User: A cysteine followed by a proline marks a loop at the binding site of this bacterial sulfurtransferase, a TusA family protein. The binder is a nanobody, numbered sequentially along its chain.

Target: MEIKETLDTRGMVCPMPVLKTAKRIKEVAKGVLLEVLADDEGAIEDFPAWCEQTGNTFVKYEKREDYFSFIIKKGE

Starting nanobody: QVQLQESGGGLVQAGGSLRLSCAAAGRTDDIYNIGWFRQAPGKEREFVGTMRWSDGIAYYADSVKGRFIISRDNAKNTVYLQMNSLKPEDTAVYYCAAGLHGRSSFFRGAYWGQGTQVTVSS

This is the structural model for those sequences.
Amino acid sequence: MEIKETLDTRGMVCPMPVLKTAKRIKEVAKGVLLEVLADDEGAIEDFPAWCEQTGNTFVKYEKREDYFSFIIKKGE
Amino acid sequence: QVQLQESGGGLVQAGGSLRLSCAAAGRTDDIYNIGWFRQAPGKEREFVGTMRWSDGIAYYADSVKGRFIISRDNAKNTVYLQMNSLKPEDTAVYYCAAGLHGRSSFFRGAYWGQGTQVTVSS
Repeated sequence: MEIKETLDTRGMVCPMPVLKTAKRIKEVAKGVLLEVLADDEGAIEDFPAWCEQTGNTFVKYEKREDYFSFIIKKGE
Repeated sequence: QVQLQESGGGLVQAGGSLRLSCAAAGRTDDIYNIGWFRQAPGKEREFVGTMRWSDGIAYYADSVKGRFIISRDNAKNTVYLQMNSLKPEDTAVYYCAAGLHGRSSFFRGAYWGQGTQVTVSS
């Protein structure tokens, strides 16, 4: 799995991680993987919901020591 | 089950101030965050600002940053939106919304108020 870009939203509160992602994902090609870092656990609910509503793919997330890494695939 | 009711909207001249209230009722124990959104005629609903319930940390859209302030009164389960230096572009119906911990999101299943009209004249 090759991540083309990492977007760091740590320090922001929900829904800001998704809103920043929505802006950035307009600039990447369809099928590209975007990693988003966030430390607000509300992002765990936000990203799947936003992906479903917008046609992007929620690939997975990983819990790291003090933040989360979300992998989002730009929809076709 | 949470019910939200906005109030405090009205007509105000450009440069003026207005304070909106969002009163929460019902099962408010699980609120994770409160958000303010607005919708002008013919436009999509736009994010204004949010406050995380656990620690009160707020974030704002760039268009209102420095002019709008979110605060709350814990004793009354009420969140406020203080709007300063108002511009005609701020004219919209303002909505508050609540997300519940582990169960809902502003993007799916949030609880929404009915809205309050803010009109800023030049």

How do they meet?

Model: All structures and outcomes here are model predictions, untested by experiment. The target presents a loop carrying Val13, Cys14 and Pro15, a greasy helical patch around Leu19 and Trp50, and the acidic Asp40, Glu45 and Asp46. The nanobody reaches them with all three CDRs and framework Phe47. Each step is compared with the parent sequence, the best design so far.

User: Is R52W/Y59I, in CDR2, predicted to bind more tightly than the parent sequence?

Model: No; predicted binding is far weaker. In the parent, binder Arg52 forms a salt bridge with target Asp40, and binder Tyr59 lies against target Met12, Val13 and Met16. The variant has no reliable pose. Tryptophan cannot supply the charge, a plausible cause, though the two replacements are not separated.

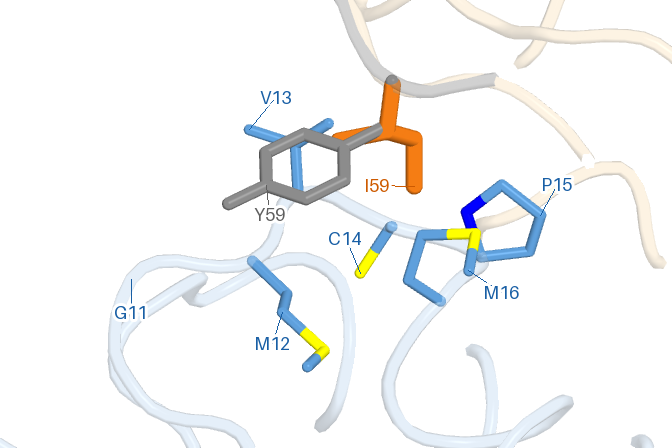
Y59I overlaid on the parent pose near target Met12, Val13 and Met16, with the old side chain gray, the new one orange and target residues blue. In every panel, a dashed line is a polar contact in that particular model; the text follows the consensus of the predictions, so the two can differ.

User: Is N33W/F106Y, in CDR1 and CDR3, predicted to be beneficial, detrimental or neutral?

Model: Beneficial, and this becomes the parent sequence. Binder Asn33 only grazes target Cys14, whereas Trp33 covers Cys14 and Pro15. Binder Tyr106 keeps the contact with target Pro15 and adds Leu19, although binder Ser105 loses its hydrogen bond to target Asp46. Broad rings suit these nonpolar surfaces, which may explain the pair's gain.

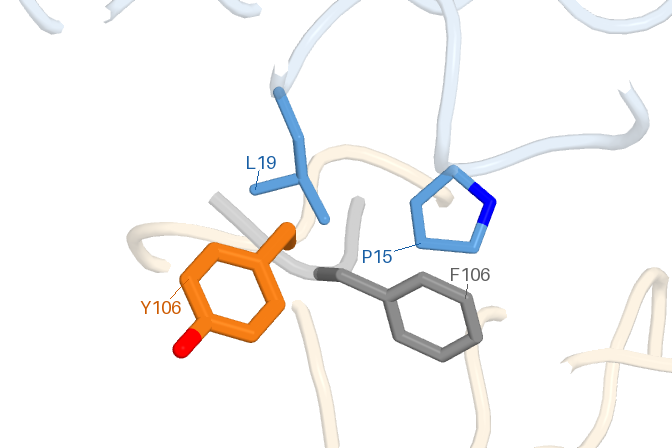
F106Y beside target Pro15 and Leu19, with the old binder overlaid on the new pose.

User: Should G102L/Y106I, in CDR3, raise, lower or preserve binding?

Model: It is predicted to lower it. Binder Leu102 rests against target Glu45, where glycine makes a backbone hydrogen bond. Binder Ile106 keeps target Leu19 but loses Pro15. Either loss could matter.

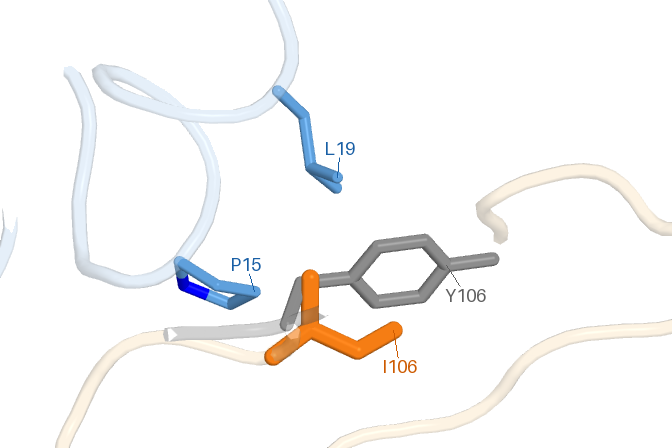
Y106I beside target Pro15 and Leu19.

User: Does Y59Q/Y106G bind more tightly in the model?

Model: No; predicted binding is weaker. Binder Gln59 keeps the tyrosine's contacts and adds hydrogen bonds to the backbone of target Gly11 and Val13. Binder Gly106 makes a backbone hydrogen bond to target Asp46 but has no side chain to cover Pro15 and Leu19. The new bonds apparently do not compensate.

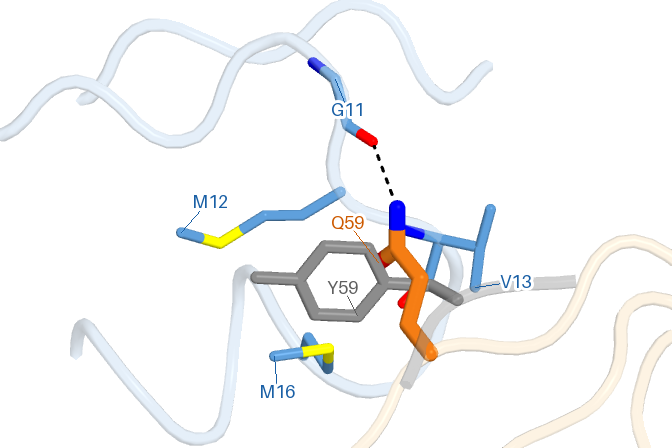
Y59Q among target Gly11, Met12, Val13 and Met16.

User: Which label fits W33K/H101Y, in CDR1 and CDR3?

Model: Strongly detrimental, by prediction. The model cannot place this variant with confidence. Binder His101 only brushes target Glu45 in the parent, while Trp33 covers target Cys14 and Pro15. Putting a charge over that nonpolar pair is a possible cause.

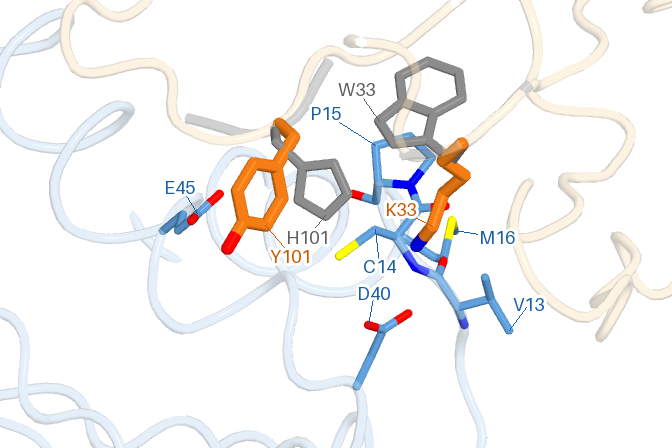
W33K/H101Y overlaid on the parent pose near target Cys14, Pro15 and Glu45.

User: What does Y32N/W33Y/A58L/F107I, spanning all three CDRs, do to binding?

Model: It lowers predicted binding sharply. Binder Tyr32 hydrogen-bonds to target Asp40 and the Gly42 backbone; the shorter asparagine does neither. Binder Ile107 gives up most of the phenylalanine's packing on target Leu19, Ala22 and Trp50. Binder Tyr33 still covers Cys14 and Pro15, and Leu58 makes no lasting contact, so the losses at 32 and 107 are the likelier causes.

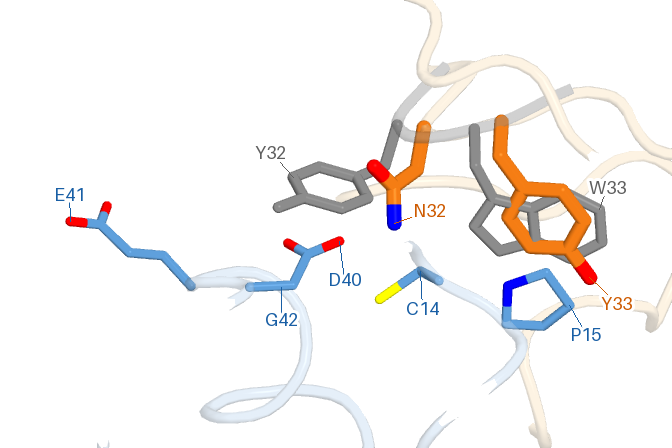
Y32N/W33Y near target Cys14, Pro15, Asp40 and Gly42.

User: Would W33V/M51Y, in CDR1 and CDR2, bind more tightly?

Model: No; modelled binding is much weaker. Binder Val33 hardly reaches target Cys14 and leaves Pro15, suggesting it is too small to replace the ring. Binder Tyr51 loses the methionine's faint contact with target Val13, and its bulk might also disturb the nanobody itself.

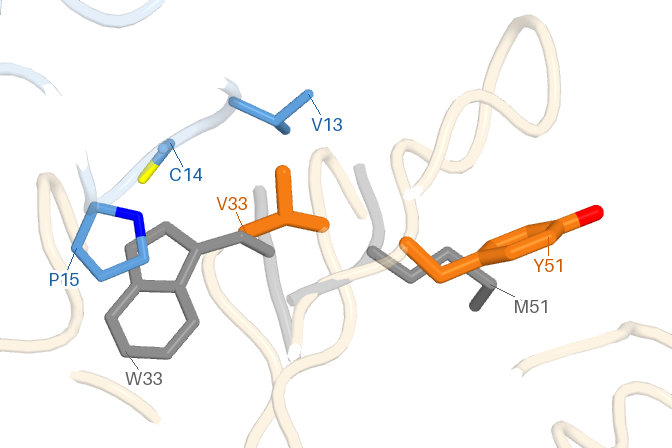
W33V/M51Y near target Val13, Cys14 and Pro15.

User: Beneficial, detrimental or neutral for Y32K/Y59D/Y106K/F107L?

Model: Strongly detrimental in the prediction. Binder Lys32 forms a salt bridge with target Asp40 but loses the hydrogen bond to Gly42. Binder Asp59 loses target Met12, Lys106 leaves Pro15 and Leu19 for Gln53, and Leu107 retains only Leu19. One new charge pair seems unable to offset so much lost packing.

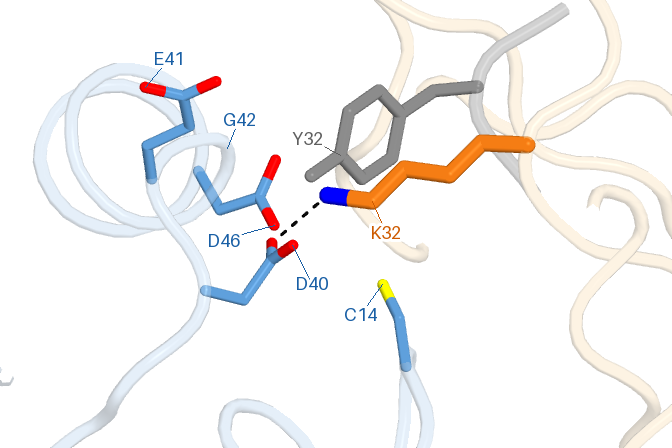
Y32K near target Cys14, Asp40 and Gly42.

User: Does I57A/Y59S, in CDR2, raise, lower or preserve binding?

Model: It raises predicted binding and is carried forward. Binder position 57 only skims target Val13 with either side chain. Binder Ser59 gives up target Met12 and Met16 but stays against Val13 and hydrogen-bonds to its backbone, while binder Ser104 gains a bond to the Gly42 backbone. A small polar group may suit the exposed loop backbone, though neither replacement is tested alone.

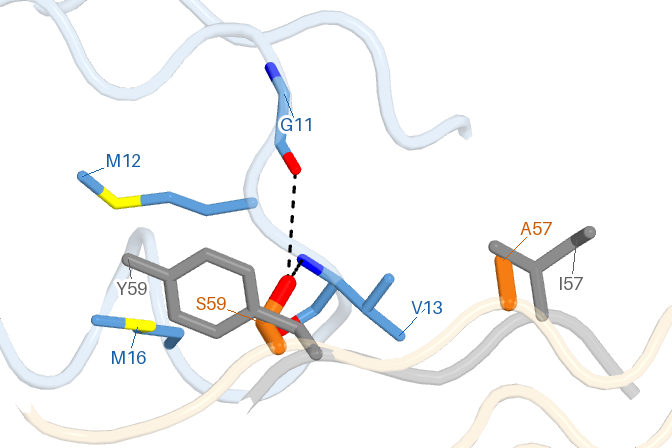
I57A/Y59S beside target Met12, Val13 and Met16.

User: Is W33Y/S104A expected to bind more tightly?

Model: No, predicted binding is essentially unchanged, so the parent stays. Binder Tyr33 leaves target Pro15 and hydrogen-bonds to Asp40 and the Gly42 backbone, while binder Tyr32 loses Asp40. Binder Ala104 lacks the serine's bond to Gly42. Gains and losses appear to balance.

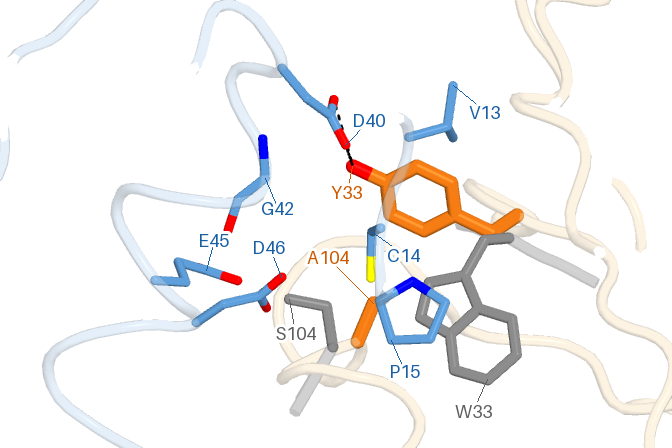
W33Y/S104A near target Cys14, Pro15, Asp40 and Gly42.

User: How would you label Y32W/Y106V?

Model: Neutral, as modelled, and it is not kept. Binder Trp32 preserves the hydrogen bond to target Asp40 and packs against Glu41 and Gly42. Binder Val106 loses target Pro15 and Leu19, and the contacts do not explain why the pair tolerates that.

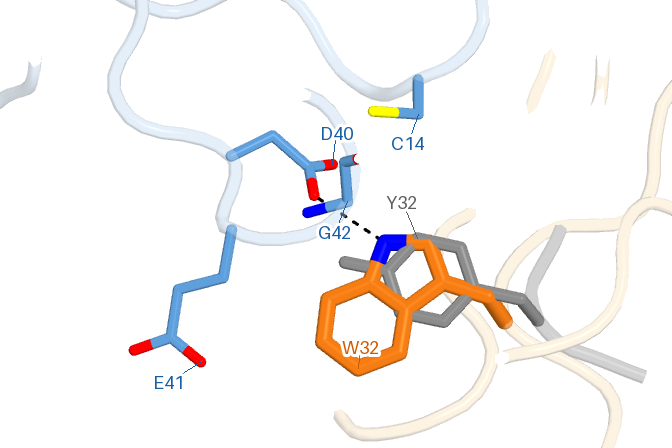
Y32W beside target Asp40, Glu41 and Gly42.

User: Is binding raised, lowered or preserved by W33F/R52N/S104V/R108K?

Model: Greatly lowered, the model predicts. Binder Phe33 still covers target Cys14 and Pro15, but Asn52 loses the salt bridge to Asp40 and Val104 the bond to Gly42. Binder Lys108 touches target Gln53, where arginine pairs with Glu52. Losing several polar links together probably explains the drop.

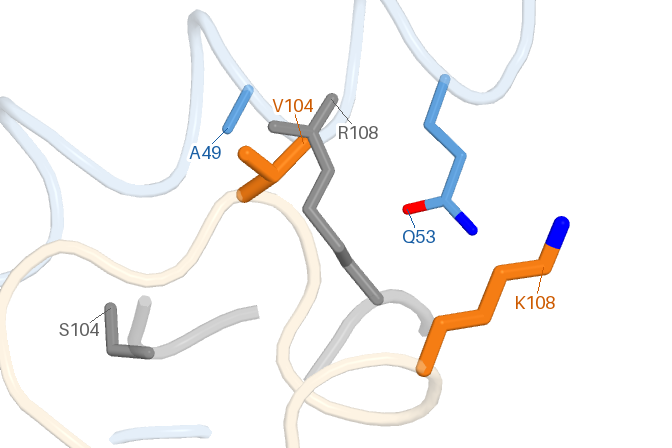
S104V/R108K near target Ala49 and Gln53, with the old binder overlaid on the new pose.

User: Does A58S/G99L/Y106F/F107L, in CDR2 and CDR3, bind more tightly?

Model: Yes, predicted binding is tighter, and this becomes the parent sequence. Binder Phe106 extends beyond target Pro15 and Leu19 to Val18, Asp46 and Trp50, while Leu107 sits on Pro15 in place of the phenylalanine's contacts with Trp50 and Gln53. Binder Ser58 and Leu99 make only glancing contacts. A ring without a hydroxyl may settle better into this greasy patch, but the gain belongs to all four together.

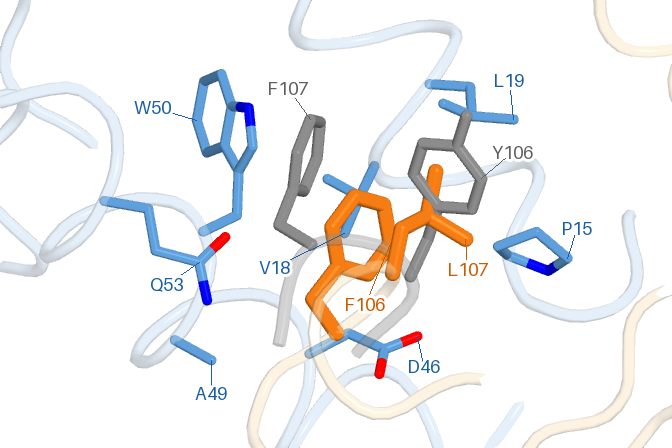
Y106F/F107L among target Pro15, Val18, Leu19 and Trp50, with the old binder overlaid on the new pose.

User: Which label suits Y32F/A57G/S105W/L107W?

Model: Strongly detrimental, by prediction. Binder Phe32 lacks the hydroxyl and loses the hydrogen bonds to target Asp40 and Gly42. Binder Trp105 moves from target Gln53 to Cys14, Pro15 and Asp46, and Trp107 from Pro15 to Ala49 and Glu52, while Gly57 changes little. Both the lost bonds and the rearranged CDR3 could contribute.

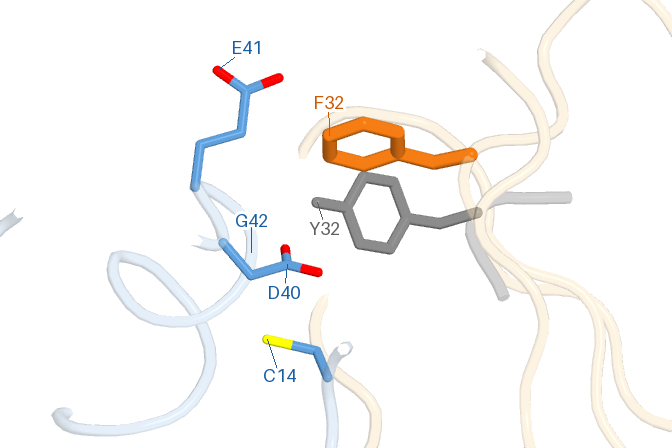
Y32F near target Asp40, Glu41 and Gly42.

User: Should Y32W/S104N/S105G/R108Y raise, lower or preserve binding?

Model: It is expected to lower it greatly. Binder Trp32 now lies against target Asp46, losing the tyrosine's bonds to Asp40 and Gly42. Binder Asn104 and Gly105 let go of target Glu45 and Gln53, while Tyr108 keeps Gln53. Since Trp32 is tolerated in an earlier step, its surroundings seem to matter.

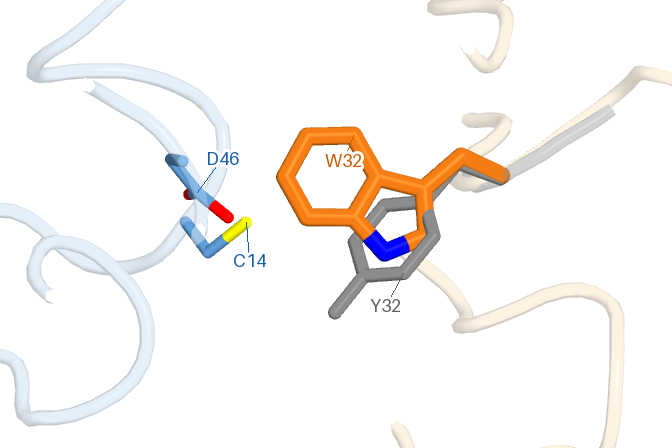
Y32W near target Cys14 and Asp46, with the old binder overlaid on the new pose.

User: Is S105T/R108Y, in CDR3, a tighter binder in the model?

Model: No, predicted binding is about the same, and the parent stays. Binder Thr105 trades a backbone hydrogen bond with target Gln53 for a bond to the Glu45 backbone. Binder Tyr108 adds target Ala49 and Trp50 to Gln53. The extra packing brings no evident net gain.

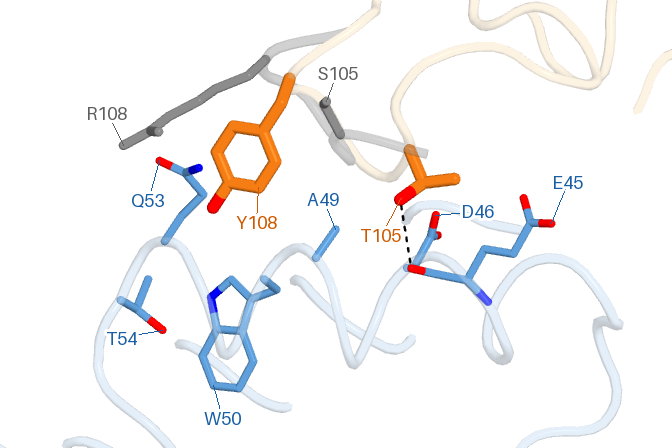
S105T/R108Y near target Glu45, Ala49, Trp50 and Gln53.

User: Beneficial, detrimental or neutral for R52E/S105T?

Model: Strongly detrimental in the prediction, with no dependable pose. Glutamate puts a negative charge where binder Arg52 pairs with target Asp40. Because S105T is tolerated alongside R108Y, the charge reversal is the likelier cause.

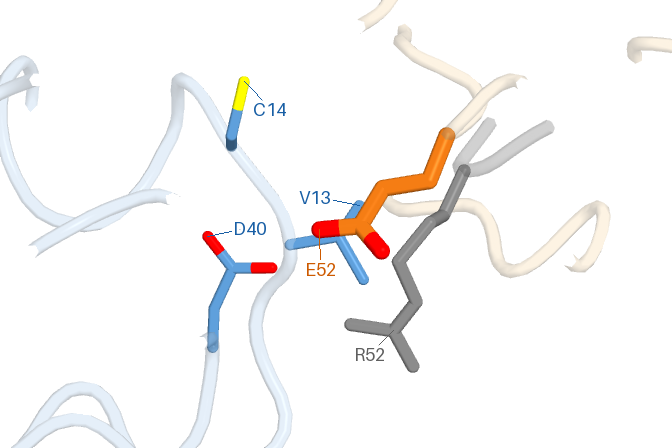
R52E near target Val13, Cys14 and Asp40.

User: Which design is best overall, and what does this target want?

Model: The best carries N33W/I57A/A58S/Y59S/G99L/F107L, with Phe106 restored. It is predicted to bind far better than the start, with a confidently modelled interface.

Best sequence: QVQLQESGGGLVQAGGSLRLSCAAAGRTDDIYWIGWFRQAPGKEREFVGTMRWSDGASSYADSVKGRFIISRDNAKNTVYLQMNSLKPEDTAVYYCAALLHGRSSFLRGAYWGQGTQVTVSS

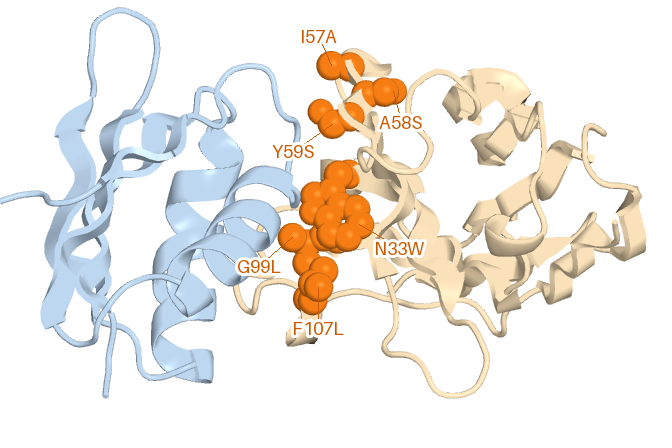
The final complex, with the target pale blue, the binder pale orange and side chains that differ from the start as orange spheres.

At target Asp40, the predictions favor binder Arg52 for the salt bridge and a hydrogen-bonding aromatic at 32, with tyrosine also reaching the Gly42 backbone. Over target Cys14 and Pro15 they favor a large ring at binder 33, supported by Phe47 and Thr50. Beside target Val13, they favor small side chains at binder 57 and 59, with Ser59 bonding to the backbone. On the patch formed by target Pro15, Val18, Leu19 and Trp50, they favor binder Phe106 with Leu107 beside it.

They disfavor variants that remove the positive charge at binder 52, put lysine or valine at 33, or put glycine or lysine at 106. These preferences are inferred from combined replacements, so no single position's contribution is isolated.